The starting design was a 92-residue minibinder modelled against a bacterial HicB family antitoxin, from a toxin-antitoxin system.

Target sequence: MVERRKPGTRPRGARVSINVRVPLDHHAVYTRHAEELGIPLGSWVALQLADAQNLPVPAYIEEELRRAQARRDAEDSRQELPMPRTA

Starting binder sequence: STTTTKAIVTYILPPEKIEEMREMYREMAAAAPDEDTALIYQATIITITLVGVPVKELGKPYRVREVITITRDEDGDININIDIDSEPIENQ

Backbone model:
Amino acid sequence: MVERRKPGTRPRGARVSINVRVPLDHHAVYTRHAEELGIPLGSWVALQLADAQNLPVPAYIEEELRRAQARRDAEDSRQELPMPRTA
Amino acid sequence: STTTTKAIVTYILPPEKIEEMREMYREMAAAAPDEDTALIYQATIITITLVGVPVKELGKPYRVREVITITRDEDGDININIDIDSEPIENQ
């Protein structure tokens, strides 16, 4: 039976599901990095895998990164004084 | 029919070899004799990428043991389960 594209859906072939179980202390490291960037953990993991495979960053992650950076910029403007911070 | 392939992959991952080992497994996956072997090597690239984060952060080699289970159903769908057990190598 040949599968055919339906209105409102994408064509599909065989699917691959990948499940990864990591040590708890590794999960904590990943979570901290995701929090520092201000994006969900799953997005951070997808970013690492895309970078390692020289794949483009998915558009939804680029938007998450832009929103996170805007939040940090707004927070810095609220907290920063006119004088630069010194060592 | 449903098939299951299971592999255990064990190695040392020092910070300076992360990219070299990823490239090695990419080449091995491309040259693999069958699809399951290619998937095992690709799963190992995923493991190296994830374990590489704490490896680079601590600057210490890690001992890595991963159990990779590949299940195929009759519809051709593939499930890859990667169970990672990894720890830094302290003063040996």

The binder's third strand paired with the target strand running from R15 to R21. Its second helix lay against the target's helices, around H26, Y30, W44 and L49, while its first helix reached target A52. Every structure and binding outcome here was computed, and none was measured.

## Mutant 1: L50 and I84

Relative to the start, L50->F with I84->V lowered predicted affinity. In the second helix, F50 kept the backbone hydrogen bond to target Y30 and added packing on Y30, W44, V45 and Q48. In the third strand, V84 stayed paired with target R21 but lost isoleucine's contacts with V20 and P23. Either swap could have been responsible.

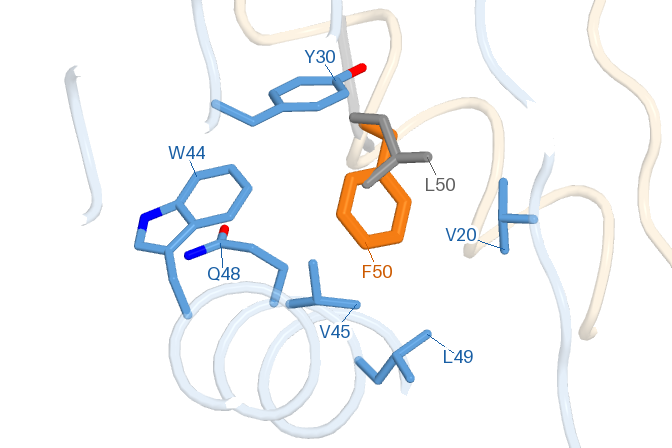
L50->F near target Y30, W44, V45 and Q48, with the old side chain gray, the new one orange and target residues blue. Only one of the repeated predictions is pictured each time, with dashes for its possible hydrogen bonds; the description keeps to bonds found in a majority of the models.

## Mutant 2: G76 and I82

Predicted affinity fell sharply following G76->V and I82->N, both in the third strand. G76 had only grazed target A14, whereas I82 had paired with target N19 and R21 and packed on V20. The mutant could not be placed reliably. A polar group beside that valine may have been costly, as may the loss of glycine's flexibility.

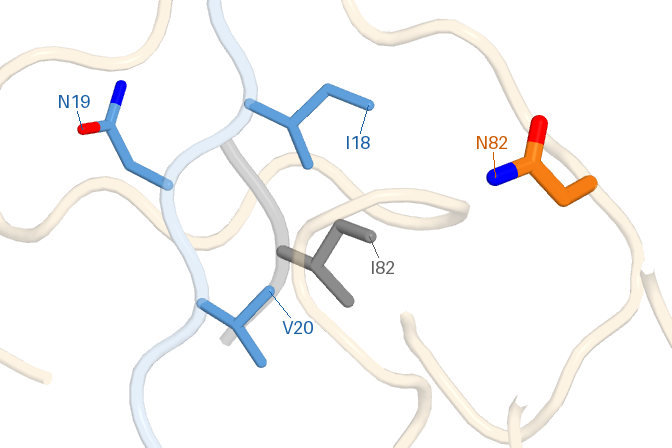
I82->N laid onto the earlier pose, beside target I18, N19 and V20.

## Mutant 3: R22

I'd call R22->I a winner for predicted binding, and it became the best design so far. The first-helix arginine had packed on target A52, which isoleucine only brushed. The contacts do not explain the gain.

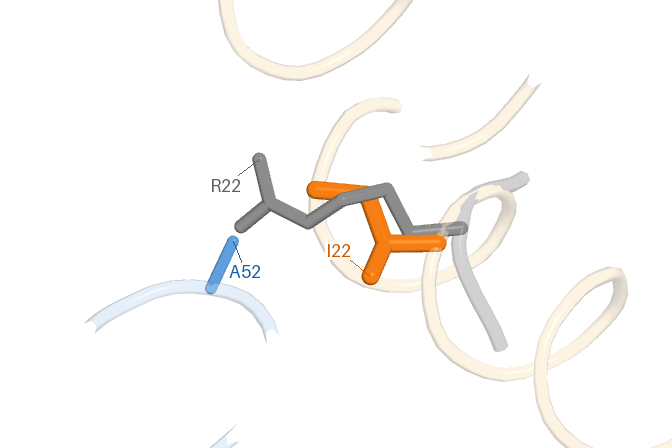
R22->I beside target A52.

## Mutant 4: L50 and E57

For L50->R with E57->K, the computed verdict was strongly unfavorable, and no trustworthy pose emerged. Binder E57 had formed a salt bridge with target R32 and a hydrogen bond to H33, so lysine would put like charges together. Arginine at 50 would also bring charge to a largely nonpolar patch near target Y30.

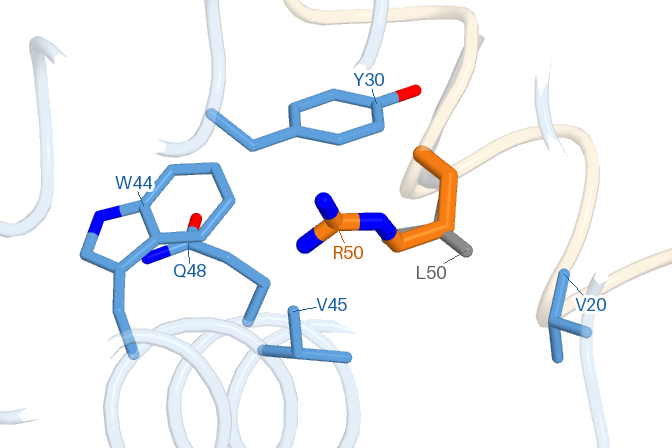
L50->R laid onto the earlier pose, near target V20, Y30, W44 and V45.

## Mutant 5: I78

Introducing I78->L gave no real shift in predicted binding, and the swap was not kept. Leucine preserved the strand's backbone hydrogen bonds to target R15 and S17 and its packing on V16, so either branching pattern seemed to serve.

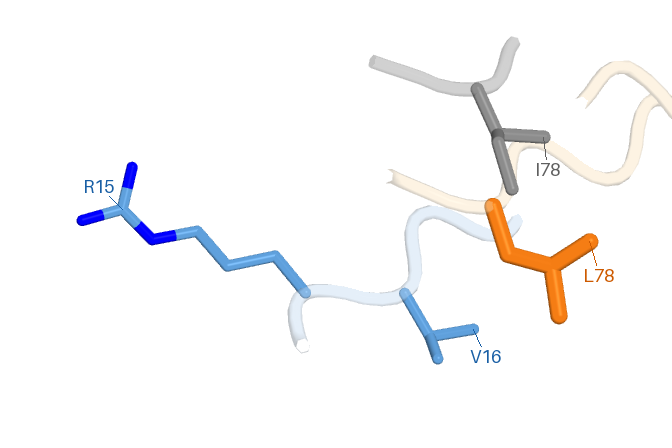
I78->L beside target R15 and V16.

## Mutant 6: L50

Against the best design so far, L50->F alone lowered predicted affinity. The ring kept the backbone bond to target Y30 and packed on V20, V22, Y30, V45 and L49, but binder T49 lost its contact with target L49. Perhaps the extra bulk disturbed the seating of the helix.

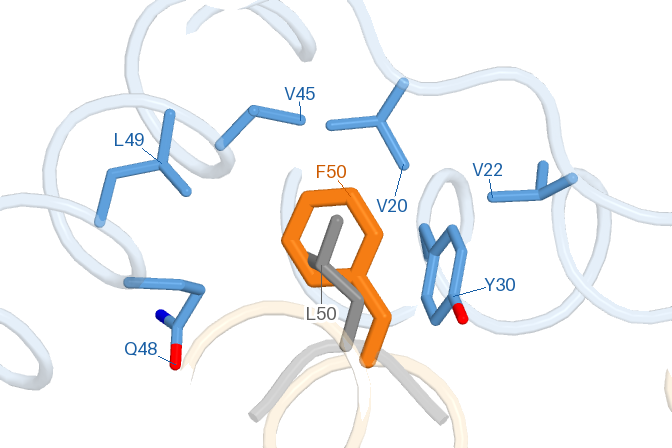
L50->F among target V20, V22, Y30, V45 and L49.

## Mutant 7: L50

Predicted affinity dropped steeply following L50->V. Leucine's backbone had bonded to target Y30, but with valine the binder's position was uncertain. Being nonpolar was apparently not enough here: valine is shorter and branches next to the backbone, which suits a helix less well.

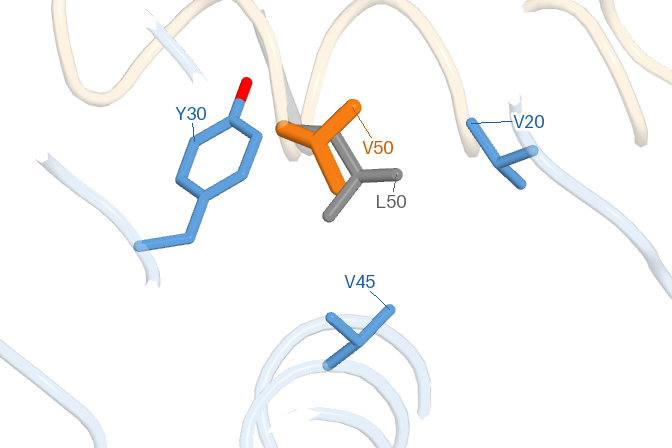
L50->V near target V20, Y30 and V45.

## Mutant 8: L50 and I80

I'd call L50->T with I80->L a heavy loser for predicted binding. There was no dependable model to show what became of L50's bond to target Y30, or of I80's pairing with target S17 and N19 and packing on I18. Threonine is shaped like valine, making position 50 my suspect, though the swaps were not separated.

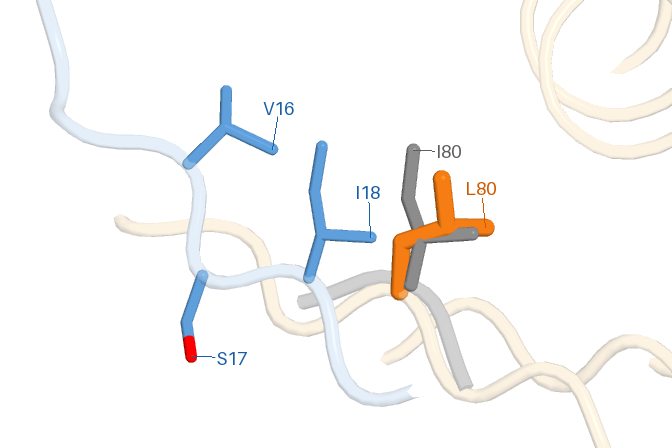
I80->L beside target V16, S17 and I18.

## Mutant 9: I45 and D83

The computed verdict on I45->W with D83->V was neutral, and neither was carried forward. In the second helix, W45 packed on target Q53, which isoleucine had hardly reached. In the strand, V83 still lay against target R21 but without the salt bridge. Binder P54 gained contact with target Y30, while binder R26 and I46 lost theirs with A52 and I18, so gains and losses may have cancelled.

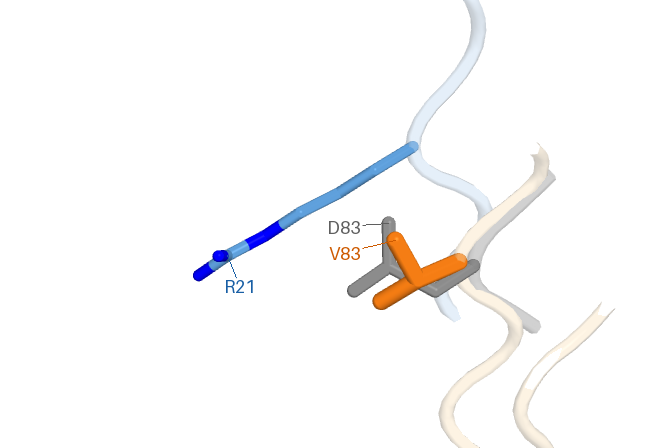
D83->V beside target R21.

## Mutant 10: Y62 and D83

Introducing Y62->W and D83->N brought a large decline in predicted binding. In the second strand, W62 packed on target H26 as tyrosine had. N83 traded the salt bridge with target R21 for a hydrogen bond, and binder S86 gained one to H26. Since the previous mutant lost that bridge without net harm, I'd tentatively suspect the larger ring.

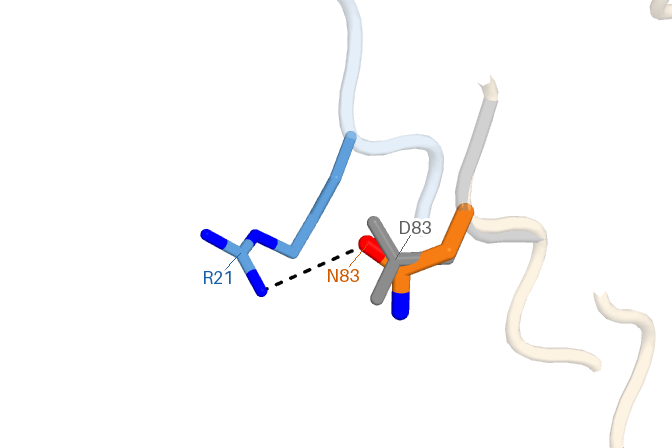
D83->N beside target R21.

## Mutant 11: V53

Compared with the best design so far, V53->L greatly lowered predicted affinity. Both side chains packed from the second helix onto target Y30 and W44, so the contacts alone give no explanation. Leucine may simply have been too long for the space by those rings.

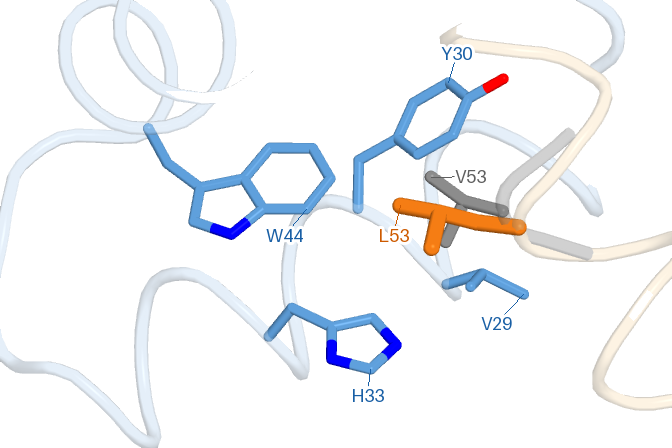
V53->L among target V29, Y30, H33 and W44.

## Mutant 12: I80 and D83

Predicted affinity was maintained following I80->Q and D83->W, and the pair was not kept. Q80 retained the backbone bonds to target S17 and N19 and the packing on I18. W83 lay against target R21 with no salt bridge. Strand pairing runs through the backbone, which may explain this tolerance of very different side chains.

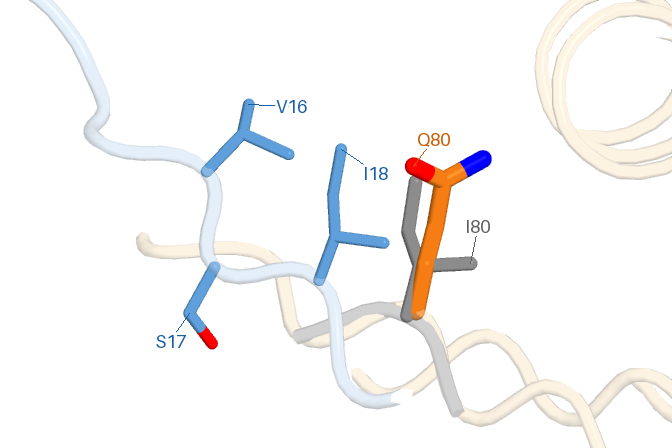
I80->Q beside target V16, S17 and I18.

## Mutant 13: V51 and N81

I'd call V51->Q with N81->T a major loser for predicted binding. In the second helix, valine's packing on target H26 gave way to glutamine's hydrogen bonds with H26 and Y30. Strand residue 81 stayed marginal, skimming target N19 and now R21. Despite added packing elsewhere, the new bonds may not have repaid the cost of taking a polar amide out of water.

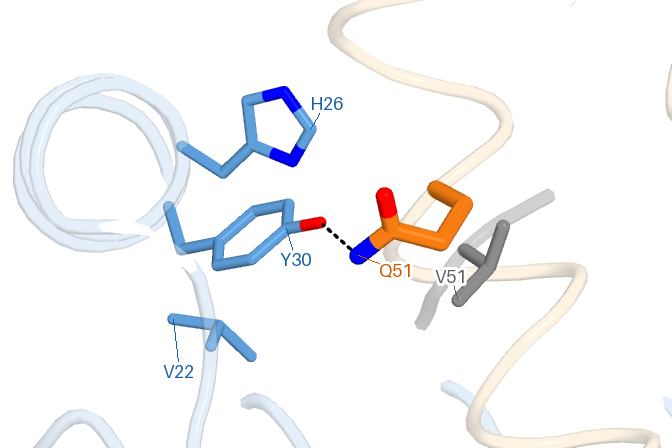
V51->Q near target V22, H26 and Y30.

## Mutant 14: I82

For I82->Y, the computed verdict was very unfavorable. Tyrosine kept the strand pairing and the contact with target V20, and also reached I18. However, binder I46 and I80 both lost their packing on I18, suggesting that the ring crowded out its neighbors.

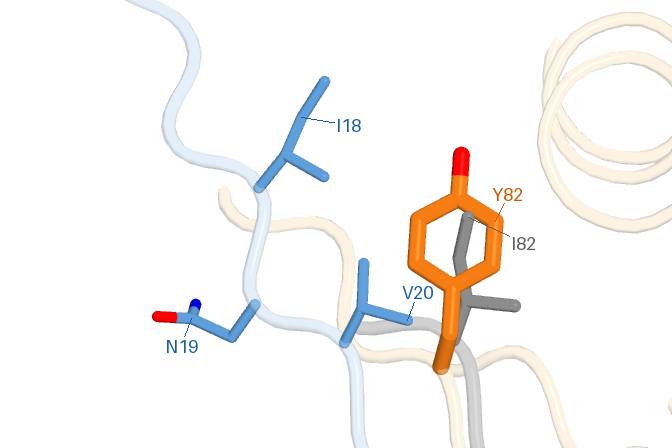
I82->Y beside target I18, N19 and V20.

## Mutant 15: V53 and D77

Introducing V53->A with D77->E produced a steep decline in predicted binding. Alanine still touched target Y30 but no longer reached W44. At the strand's near end, the longer glutamate lost aspartate's hydrogen bond to the backbone of target R15. Either loss could have mattered.

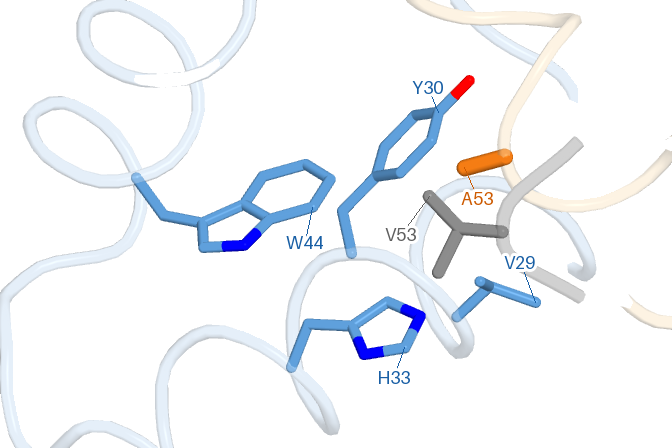
V53->A among target V29, Y30, H33 and W44.

## Mutant 16: P54

With the best design so far as the baseline, P54->V raised predicted affinity and was carried forward. Proline in the second helix had packed only on target H26, whereas valine covered H26, V29 and Y30. Binder S86 also gained a hydrogen bond to H26. Broader nonpolar contact probably helped, and valine restores the backbone NH that proline lacks.

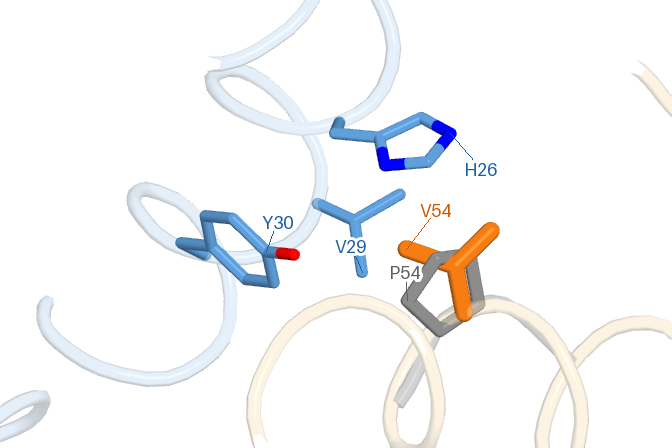
P54->V against target H26, V29 and Y30.

## Mutant 17: E57 and I80

Predicted affinity decreased greatly following E57->N and I80->L. The shorter, uncharged N57 lost both the salt bridge to target R32 and the hydrogen bond to H33, and merely grazed V29. L80 kept isoleucine's pairing and its contact with target I18. That points toward position 57, although leucine at 80 was never tested alone.

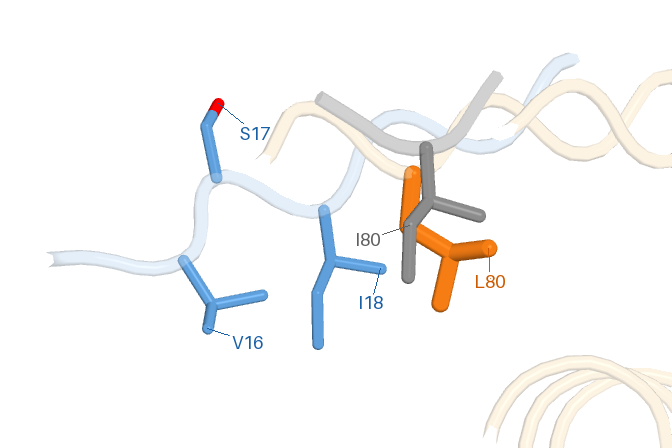
I80->L alongside target V16, S17 and I18.

## Mutant 18: T49 and S86

I'd call T49->V with S86->T a winner for predicted binding, and both entered the best design so far. Binder V49 met the same target Q48, L49 and A52, with a methyl in place of a hydroxyl, plausibly a better match for this mostly nonpolar patch. At the strand's far end, T86 kept the hydrogen bond to target H26 and added packing on it. The credit cannot be divided.

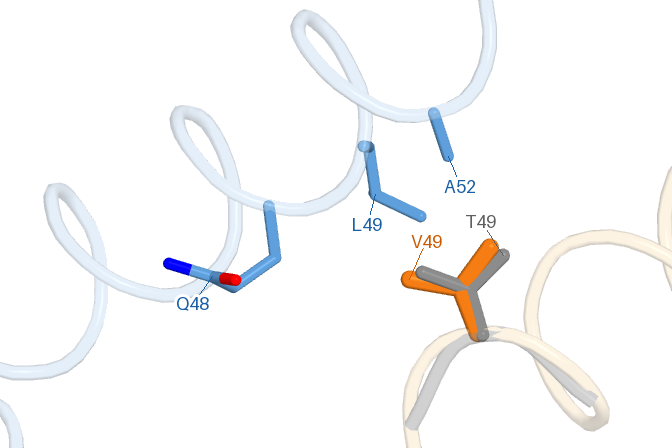
T49->V against target Q48, L49 and A52.

## Mutant 19: L50

The computed verdict on L50->K was strongly unfavorable. Lysine kept the backbone bond and packing with target Y30 and touched V20, but lost leucine's contact with V45. A charged tip probably suited these nonpolar surroundings poorly.

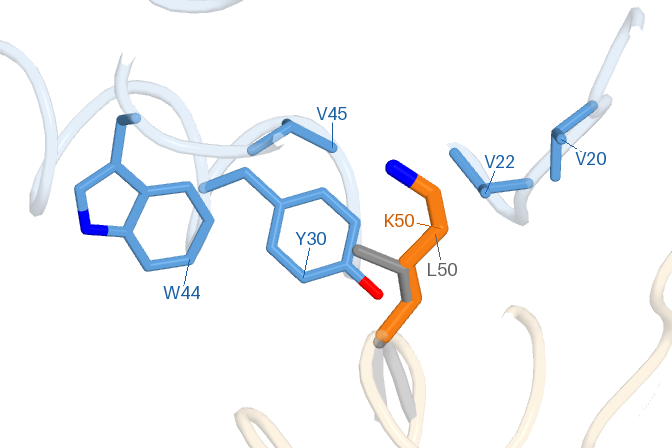
L50->K among target V20, V22, Y30, W44 and V45.

## What the target wants

The best design overall was mutant 18, carrying R22->I, T49->V, P54->V and S86->T. It was predicted to bind far better than the start, with a confidently modelled interface.

Final binder sequence: STTTTKAIVTYILPPEKIEEMIEMYREMAAAAPDEDTALIYQATIITIVLVGVVVKELGKPYRVREVITITRDEDGDININIDIDTEPIENQ

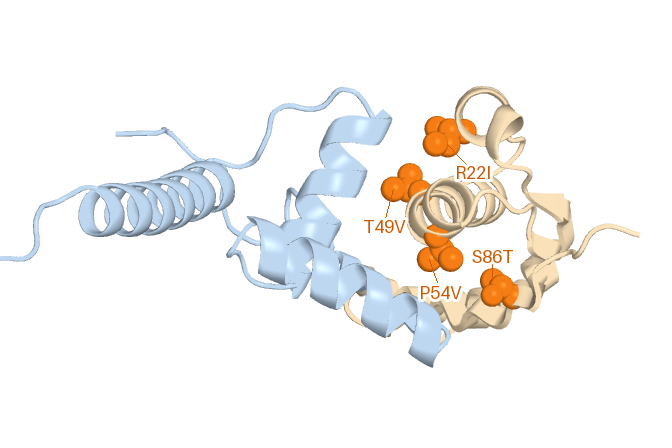
The final complex, with the target pale blue, the binder pale orange and side chains that differ from the start as orange spheres.

The predictions favor a binder strand paired with target R15 to R21 through positions 78, 80, 82 and 84. Isoleucine suited 82, beside target V20, where tyrosine was costly. Position 78 accepted leucine, and paired swaps suggested latitude at 80 and 83, including loss of the salt bridge to target R21.

On the second helix, they favor closely sized aliphatic side chains: leucine at 50 against target Y30 and V45, valine at 53 against Y30 and W44, and valine at 54 across H26, V29 and Y30. Isoleucine at 22, in the first helix, also helped, for reasons that remained unclear. Evidence from paired swaps supports valine at 49 and 51, glutamate at 57 facing target R32 and H33, and threonine at 86 beside H26.

The predictions argue against replacing binder L50 with anything aromatic, shorter or charged, against resizing V53, and against adding bulk just to gain contacts, since several mutants touched more of the target and still fared worse.